Interviewer: What is the target, and where does the binder sit?

Designer: It is FAD synthase from Methanocella paludicola. An antibody Fv covers a patch of strands and the neighboring helices. Every structure and binding change here is predicted, and none is measured in the lab.

Interviewer: The target sequence is: MTRVVATGTFDILHPGHVLYLSEAGKLGDELYVIVARDSTIKHKRKPLVPENQRLFMVRALKCVDHAMLGSEDDMFKPIREIDPDIITIGFNQHWDEEALQRQLIERGLKAKVVRITKCDTAPYASSRHIREKIKESDC

The starting antibody is: VH: QVQLVQSGAEVKKPGASVKVSCKASGYTYTTYTINWVRQAPGQGLEWMGEIIILLGSTYYDEKFQGRVTMTRDTSISTAYMELSRLRSDDTAVYYCARKYERGEIYEEYWGQGTTVTVSS VL: DIQMTQSPSFLSASVGDRVTITCRASQSIINYLAWYQQKPEKAPKRLIYKASNLDSGVPSRFSGSGSGTEFTLTISSLQPEDFATYYCQQQMLFPWTFGQGTKLEIK

Numbering is sequential along each chain, and antibody residues are marked heavy or light. The first trial is heavy L54K+L55M with light Y32V. Both leucines touch target Tyr32, heavy Leu55 also meets target Met68 and Ile82, and light Tyr32 rests against target Phe56. Keep or toss?

Designer: Toss; predicted binding worsens. No reliable bound arrangement emerges, so I can only suspect that disturbing three nonpolar contacts together costs too much.

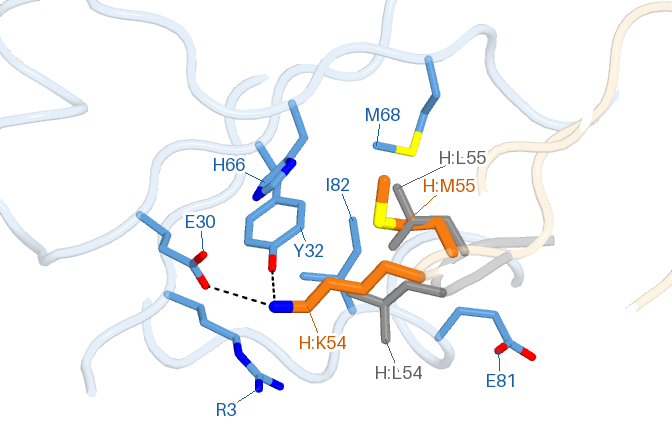
Heavy L54K+L55M is shown near target Tyr32, Met68 and Ile82, with old side chains gray, new ones orange and target residues blue. In every panel, a dashed line is a polar contact in that particular model; the text counts only contacts that most of the models share.

Interviewer: Heavy L54K+Y59V pairs that lysine with a swap at heavy Tyr59, which touches target Glu51, Asn52 and Leu69. Does it bind more or less avidly than the working design, still the starting antibody?

Designer: Less avidly, by prediction. Its placement is uncertain. Lysine puts a charge where leucine packed, and valine lacks tyrosine's reach, so either could contribute.

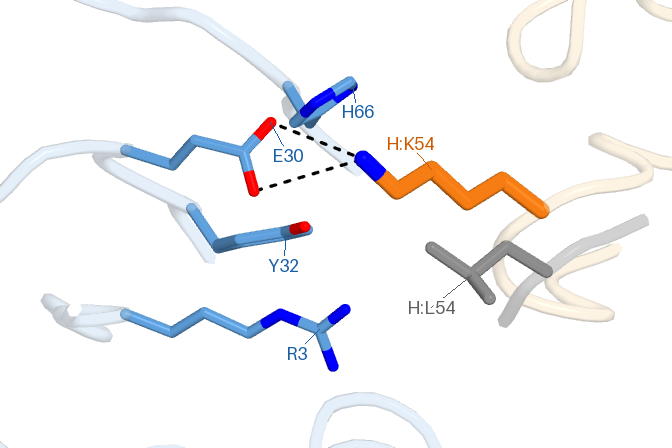
Heavy L54K is shown with target Arg3, Glu30, Tyr32 and His66.

Interviewer: Light Y32E+L33V replaces the ring against target Phe56 and a leucine with no consistent target contact. Does it give better affinity?

Designer: No, poorer predicted affinity, and no dependable pose. Glutamate is probably a poor partner for a phenyl ring, though the second swap might also disturb the loop.

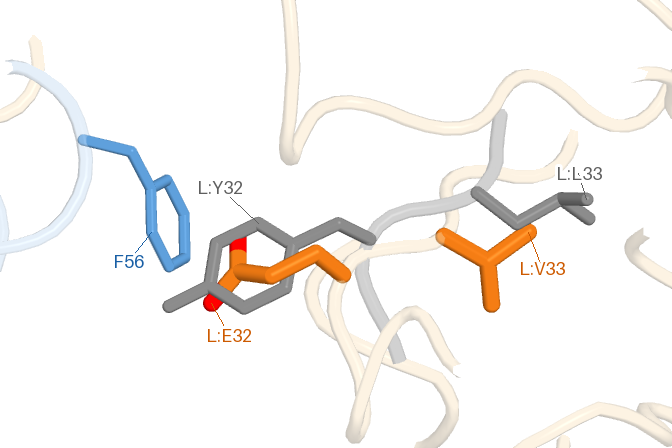
Light Y32E+L33V is shown with target Phe56.

Interviewer: Heavy L54Y+S57L changes the leucine on target Tyr32 and a serine that touches target Met68 and hydrogen-bonds to the backbone of target Leu69. Good or bad for binding?

Designer: Bad, as modelled. The new contacts are unresolved, but a leucine side chain cannot make that hydrogen bond, and both larger residues may crowd the site.

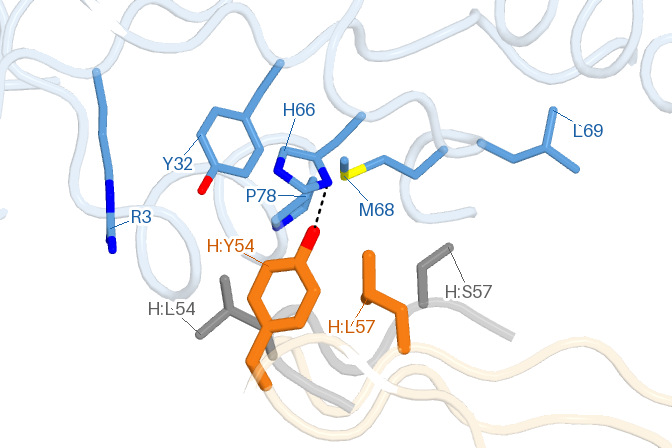
Heavy L54Y+S57L is shown near target Tyr32, Met68 and Leu69.

Interviewer: Heavy T31D+S57D replaces that same serine, plus a threonine lying against target His66. Keep or toss?

Designer: Toss; computed binding worsens. With no trustworthy pose to inspect, my guess is that partly burying new negative charges is costly.

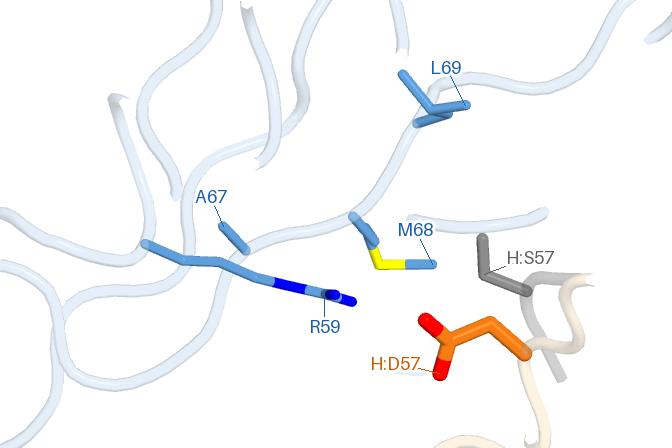
Heavy S57D is shown with target Arg59, Met68 and Leu69.

Interviewer: Heavy T31G+L54G+L55V shrinks three side chains that between them touch target His66, Tyr32, Met68 and Ile82. Does it bind more or less avidly?

Designer: More avidly, by prediction, and it becomes the working design. Heavy Val55 keeps the leucine's partners and adds target Glu81. Heavy Gly31 only grazes target His66, as heavy Gly54 does target Glu81. Valine may fit more comfortably, but the three swaps share the credit.

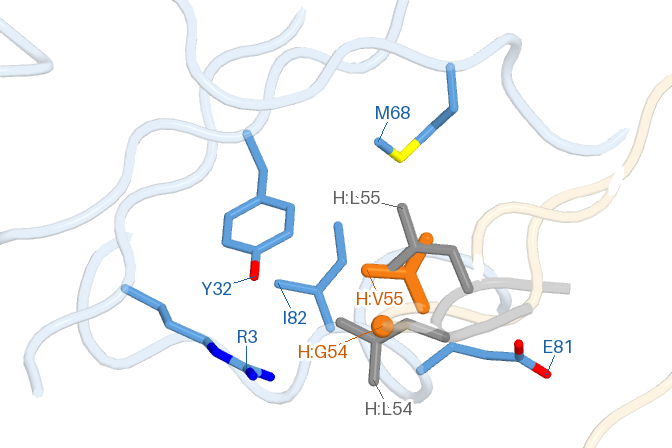
Heavy L54G+L55V is shown near target Tyr32, Met68, Glu81 and Ile82.

Interviewer: Heavy I52E+G54L replaces an isoleucine on target Met68 and restores leucine where glycine skims target Glu81. Does affinity improve on the working design?

Designer: Yes, predicted affinity is far better, and both swaps carry forward. Heavy Leu54 lies against target Tyr32 and Ile82, while heavy Tyr59 loses target Leu69. Heavy Glu52 still touches target Met68 and forms no salt bridge. Refilling a nonpolar patch is a plausible reason, although neither swap is tested alone.

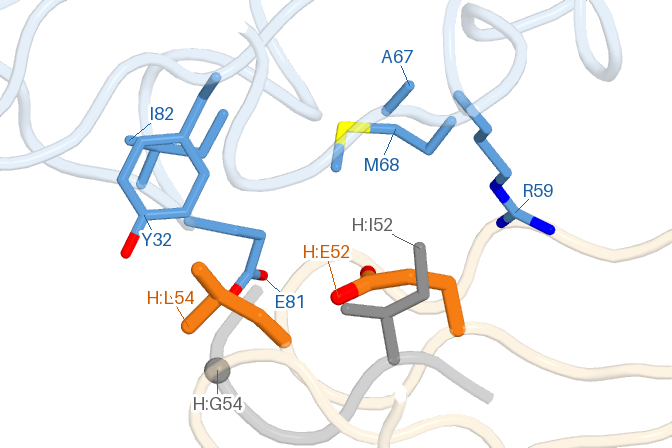
Heavy I52E+G54L is shown with target Tyr32, Arg59, Met68 and Ile82.

Interviewer: Consider heavy T30Y+V55F with light M92R. Heavy Thr30 brushes target Arg3, Glu30, Tyr32 and His66. Heavy Val55 now sits among target Met68, Pro78 and Ile82, and light Met92 meets target Phe56. Good or bad?

Designer: Very bad in the prediction, with no convincing placement. Phenylalanine may overfill valine's niche, and arginine brings charge to a nonpolar contact, but the blame cannot be apportioned.

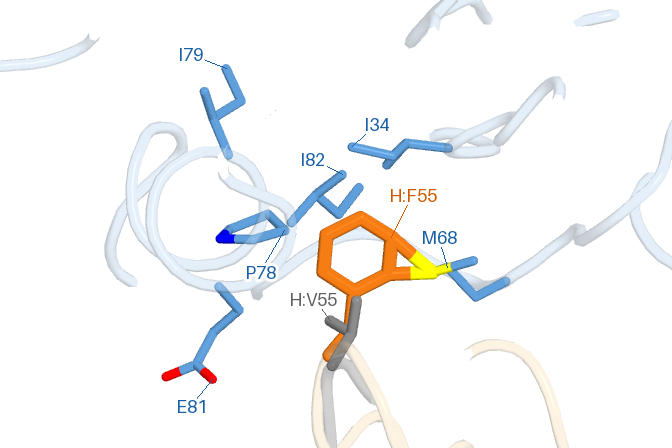
Heavy V55F is shown among target Met68, Pro78 and Ile82.

Interviewer: Take heavy T33W+L54Y with light Y32L. Heavy Thr33 just reaches target Arg59, heavy Leu54 covers target Tyr32 and Ile82, and light Tyr32 meets target Phe56. Keep or toss?

Designer: Toss; modelled binding worsens sharply. Yet heavy Trp33 lies against target Arg59, and light Leu32 retains target Phe56. Heavy Tyr54 keeps both partners and adds hydrogen bonds to target Arg3 and the backbone of target Ile82. Heavy Glu52 does lose target Met68, perhaps because the bulky rings shift the fit, but the contacts do not explain so large a drop.

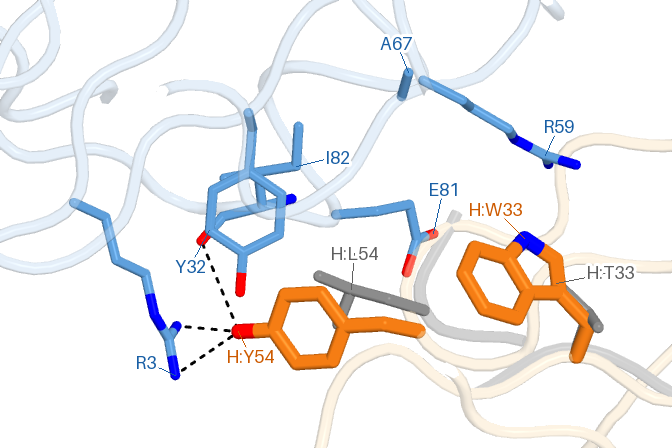
Heavy T33W+L54Y is shown with target Arg3, Tyr32, Arg59 and Ile82.

Interviewer: Heavy R102K comes with light L93Y. The arginine forms salt bridges with target Glu30 and Asp65, and the leucine touches target Gln53 and Phe56. Does the variant bind more or less avidly?

Designer: Far less avidly, as computed. Heavy Lys102 keeps both salt bridges, though it no longer nestles against target Glu30, and light Tyr93 keeps both partners. Arginine's broad, flat tip may span the two acids better, or tyrosine may be too large; the contacts leave this open.

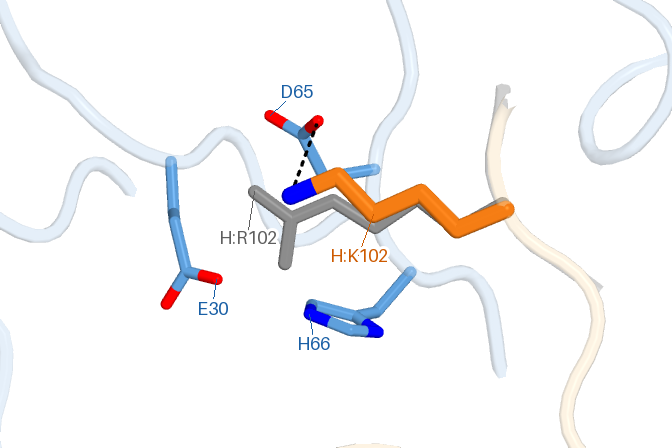
Heavy R102K is shown with target Glu30, Asp65 and His66.

Interviewer: Heavy G31A+E52F changes the glycine grazing target His66 and the glutamate on target Met68. Does it give better affinity?

Designer: Yes, better predicted affinity, so this is the new working design. Heavy Ala31 touches target Tyr32 and His66, and heavy Phe52 spans target His66 and Met68. Heavy Leu54 adds target Glu81, heavy Tyr100 reaches target His66, and heavy Arg102 hydrogen-bonds to the backbone of target Asp29. Together, the methyl group and ring probably cover the exposed strands more snugly.

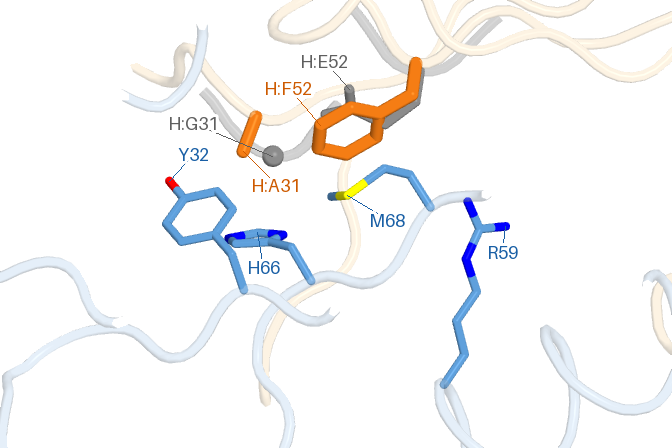
Heavy G31A+E52F is shown near target Tyr32, His66 and Met68.

Interviewer: In heavy L54V with light F94P, the old leucine touches target Tyr32, Glu81 and Ile82. The phenylalanine touches target Asn52 and Leu55, and its backbone hydrogen-bonds to that asparagine. Good or bad?

Designer: Very bad for predicted binding, and the pose becomes uncertain. Proline restricts the backbone and has no amide hydrogen, so it may disrupt that bond. Valine may also fit differently from leucine.

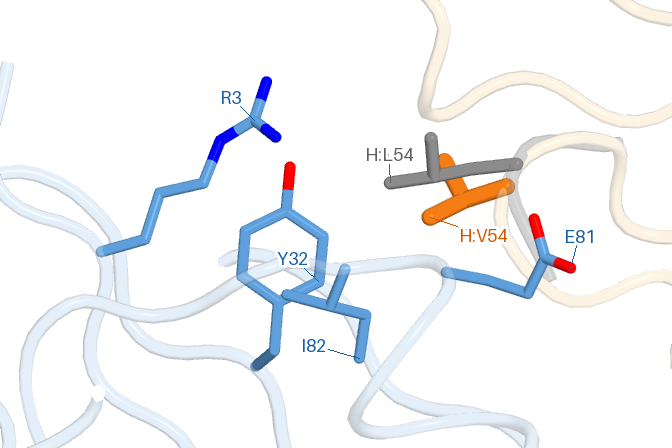
Heavy L54V is shown with target Tyr32, Glu81 and Ile82.

Interviewer: Heavy Y59H with light M92I alters the tyrosine on target Asn52 and the methionine on target Phe56. Keep or toss?

Designer: Toss; computed binding falls steeply. Heavy His59 touches target Leu69 instead, while light Ile92 stays on target Phe56. Light Leu93 loses target Phe56, light Phe94 loses target Leu55, and heavy Ala31 loses target Tyr32. Such scattered losses suggest the antibody sits differently.

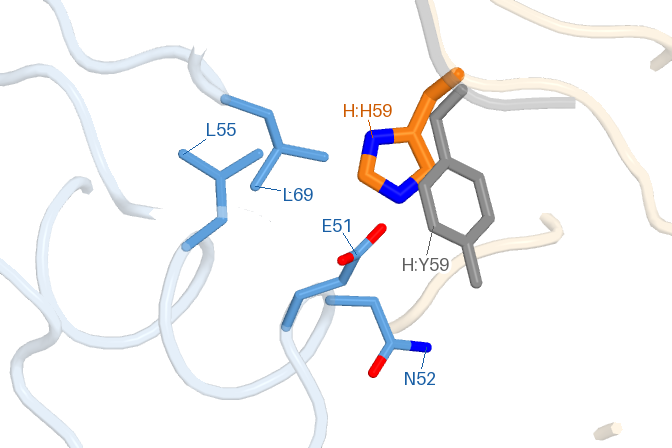
Heavy Y59H is shown with target Glu51, Asn52, Leu55 and Leu69.

Interviewer: Heavy A31G+V55T removes the methyl by target Tyr32 and His66, and puts a hydroxyl among target Met68, Pro78 and Ile82. Does it bind more or less avidly?

Designer: About equally avidly, by prediction, so the working design stays. Heavy Gly31 hydrogen-bonds through its backbone to target His66, and heavy Thr55 keeps valine's partners and adds target Glu81. Heavy Phe52 gains target Tyr32, while light Phe94 loses its packing against target Asn52. Threonine is shaped like valine, and the small shifts may cancel.

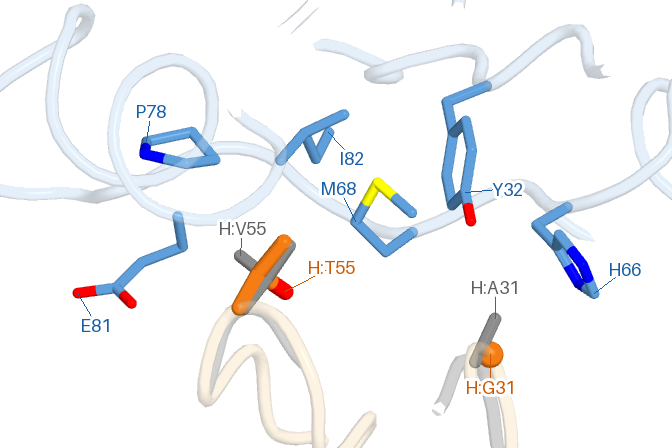
Heavy A31G+V55T is shown near target His66, Met68, Pro78 and Ile82.

Interviewer: Heavy S57D with light L93I replaces the serine that meets target Met68 and the Leu69 backbone, and the leucine on target Gln53 and Phe56. Is affinity better?

Designer: No, predicted affinity is far poorer. Heavy Asp57 keeps target Met68 but trades the backbone bond for a salt bridge with target Arg59 and a hydrogen bond to target His66. Light Ile93 adds target Asn52, and heavy Tyr59 gains target Leu55 and a bond to the Leu69 backbone. However, heavy Ala31 loses both partners and heavy Phe52 loses target Met68. The new polar contacts may pull the loops out of a better fit.

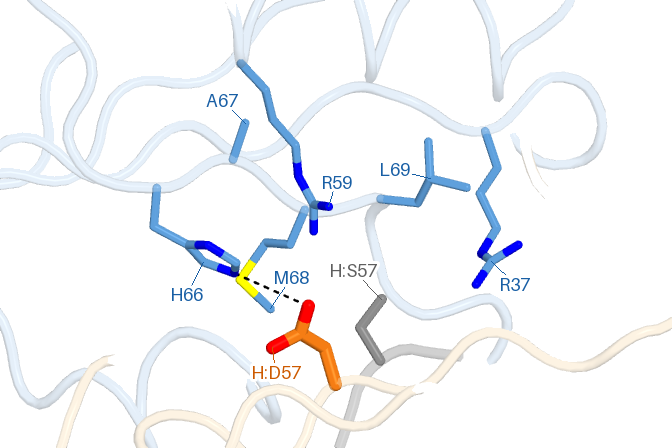
Heavy S57D is shown with target Arg59, His66, Met68 and Leu69.

Interviewer: Which design comes out best overall?

Designer: The one carrying heavy T31A+I52F+L55V relative to the start. Its modelled interface is confident, and its predicted binding is far better. Its sequence is: VH: QVQLVQSGAEVKKPGASVKVSCKASGYTYTAYTINWVRQAPGQGLEWMGEIFILVGSTYYDEKFQGRVTMTRDTSISTAYMELSRLRSDDTAVYYCARKYERGEIYEEYWGQGTTVTVSS VL: DIQMTQSPSFLSASVGDRVTITCRASQSIINYLAWYQQKPEKAPKRLIYKASNLDSGVPSRFSGSGSGTEFTLTISSLQPEDFATYYCQQQMLFPWTFGQGTKLEIK

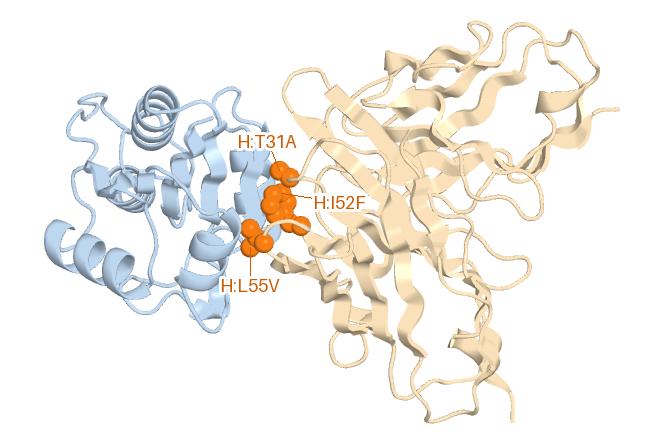
The whole final complex is shown with the target pale blue, the binder pale orange and the side chains of heavy T31A+I52F+L55V as orange spheres.

Interviewer: What does this target want from a binder?

Designer: The predictions favor close nonpolar cover over target Tyr32, His66, Met68 and Ile82, mostly from the second heavy-chain binding loop. That means phenylalanine at heavy 52, leucine at heavy 54, compact valine or threonine at heavy 55, and small alanine or glycine at heavy 31.

Around that patch, they favor keeping heavy Ser57 on the target Leu69 backbone, heavy Tyr59 by target Asn52, and heavy Arg102 between target Glu30 and Asp65. The salt bridges from heavy Glu50 to target Arg59 and heavy Arg72 to target Glu81 persist, though no trial tests them. Light Tyr32, Met92 and Leu93 surround target Phe56, while light Phe94 holds target Asn52 and Leu55.

The predictions argue against large rings at heavy 54 or 55, replacing heavy Ser57, charges beside target Phe56, and proline at light 94. Because the swaps come in groups, each preference is an inference, and extra hydrogen bonds or salt bridges do not guarantee better predicted binding.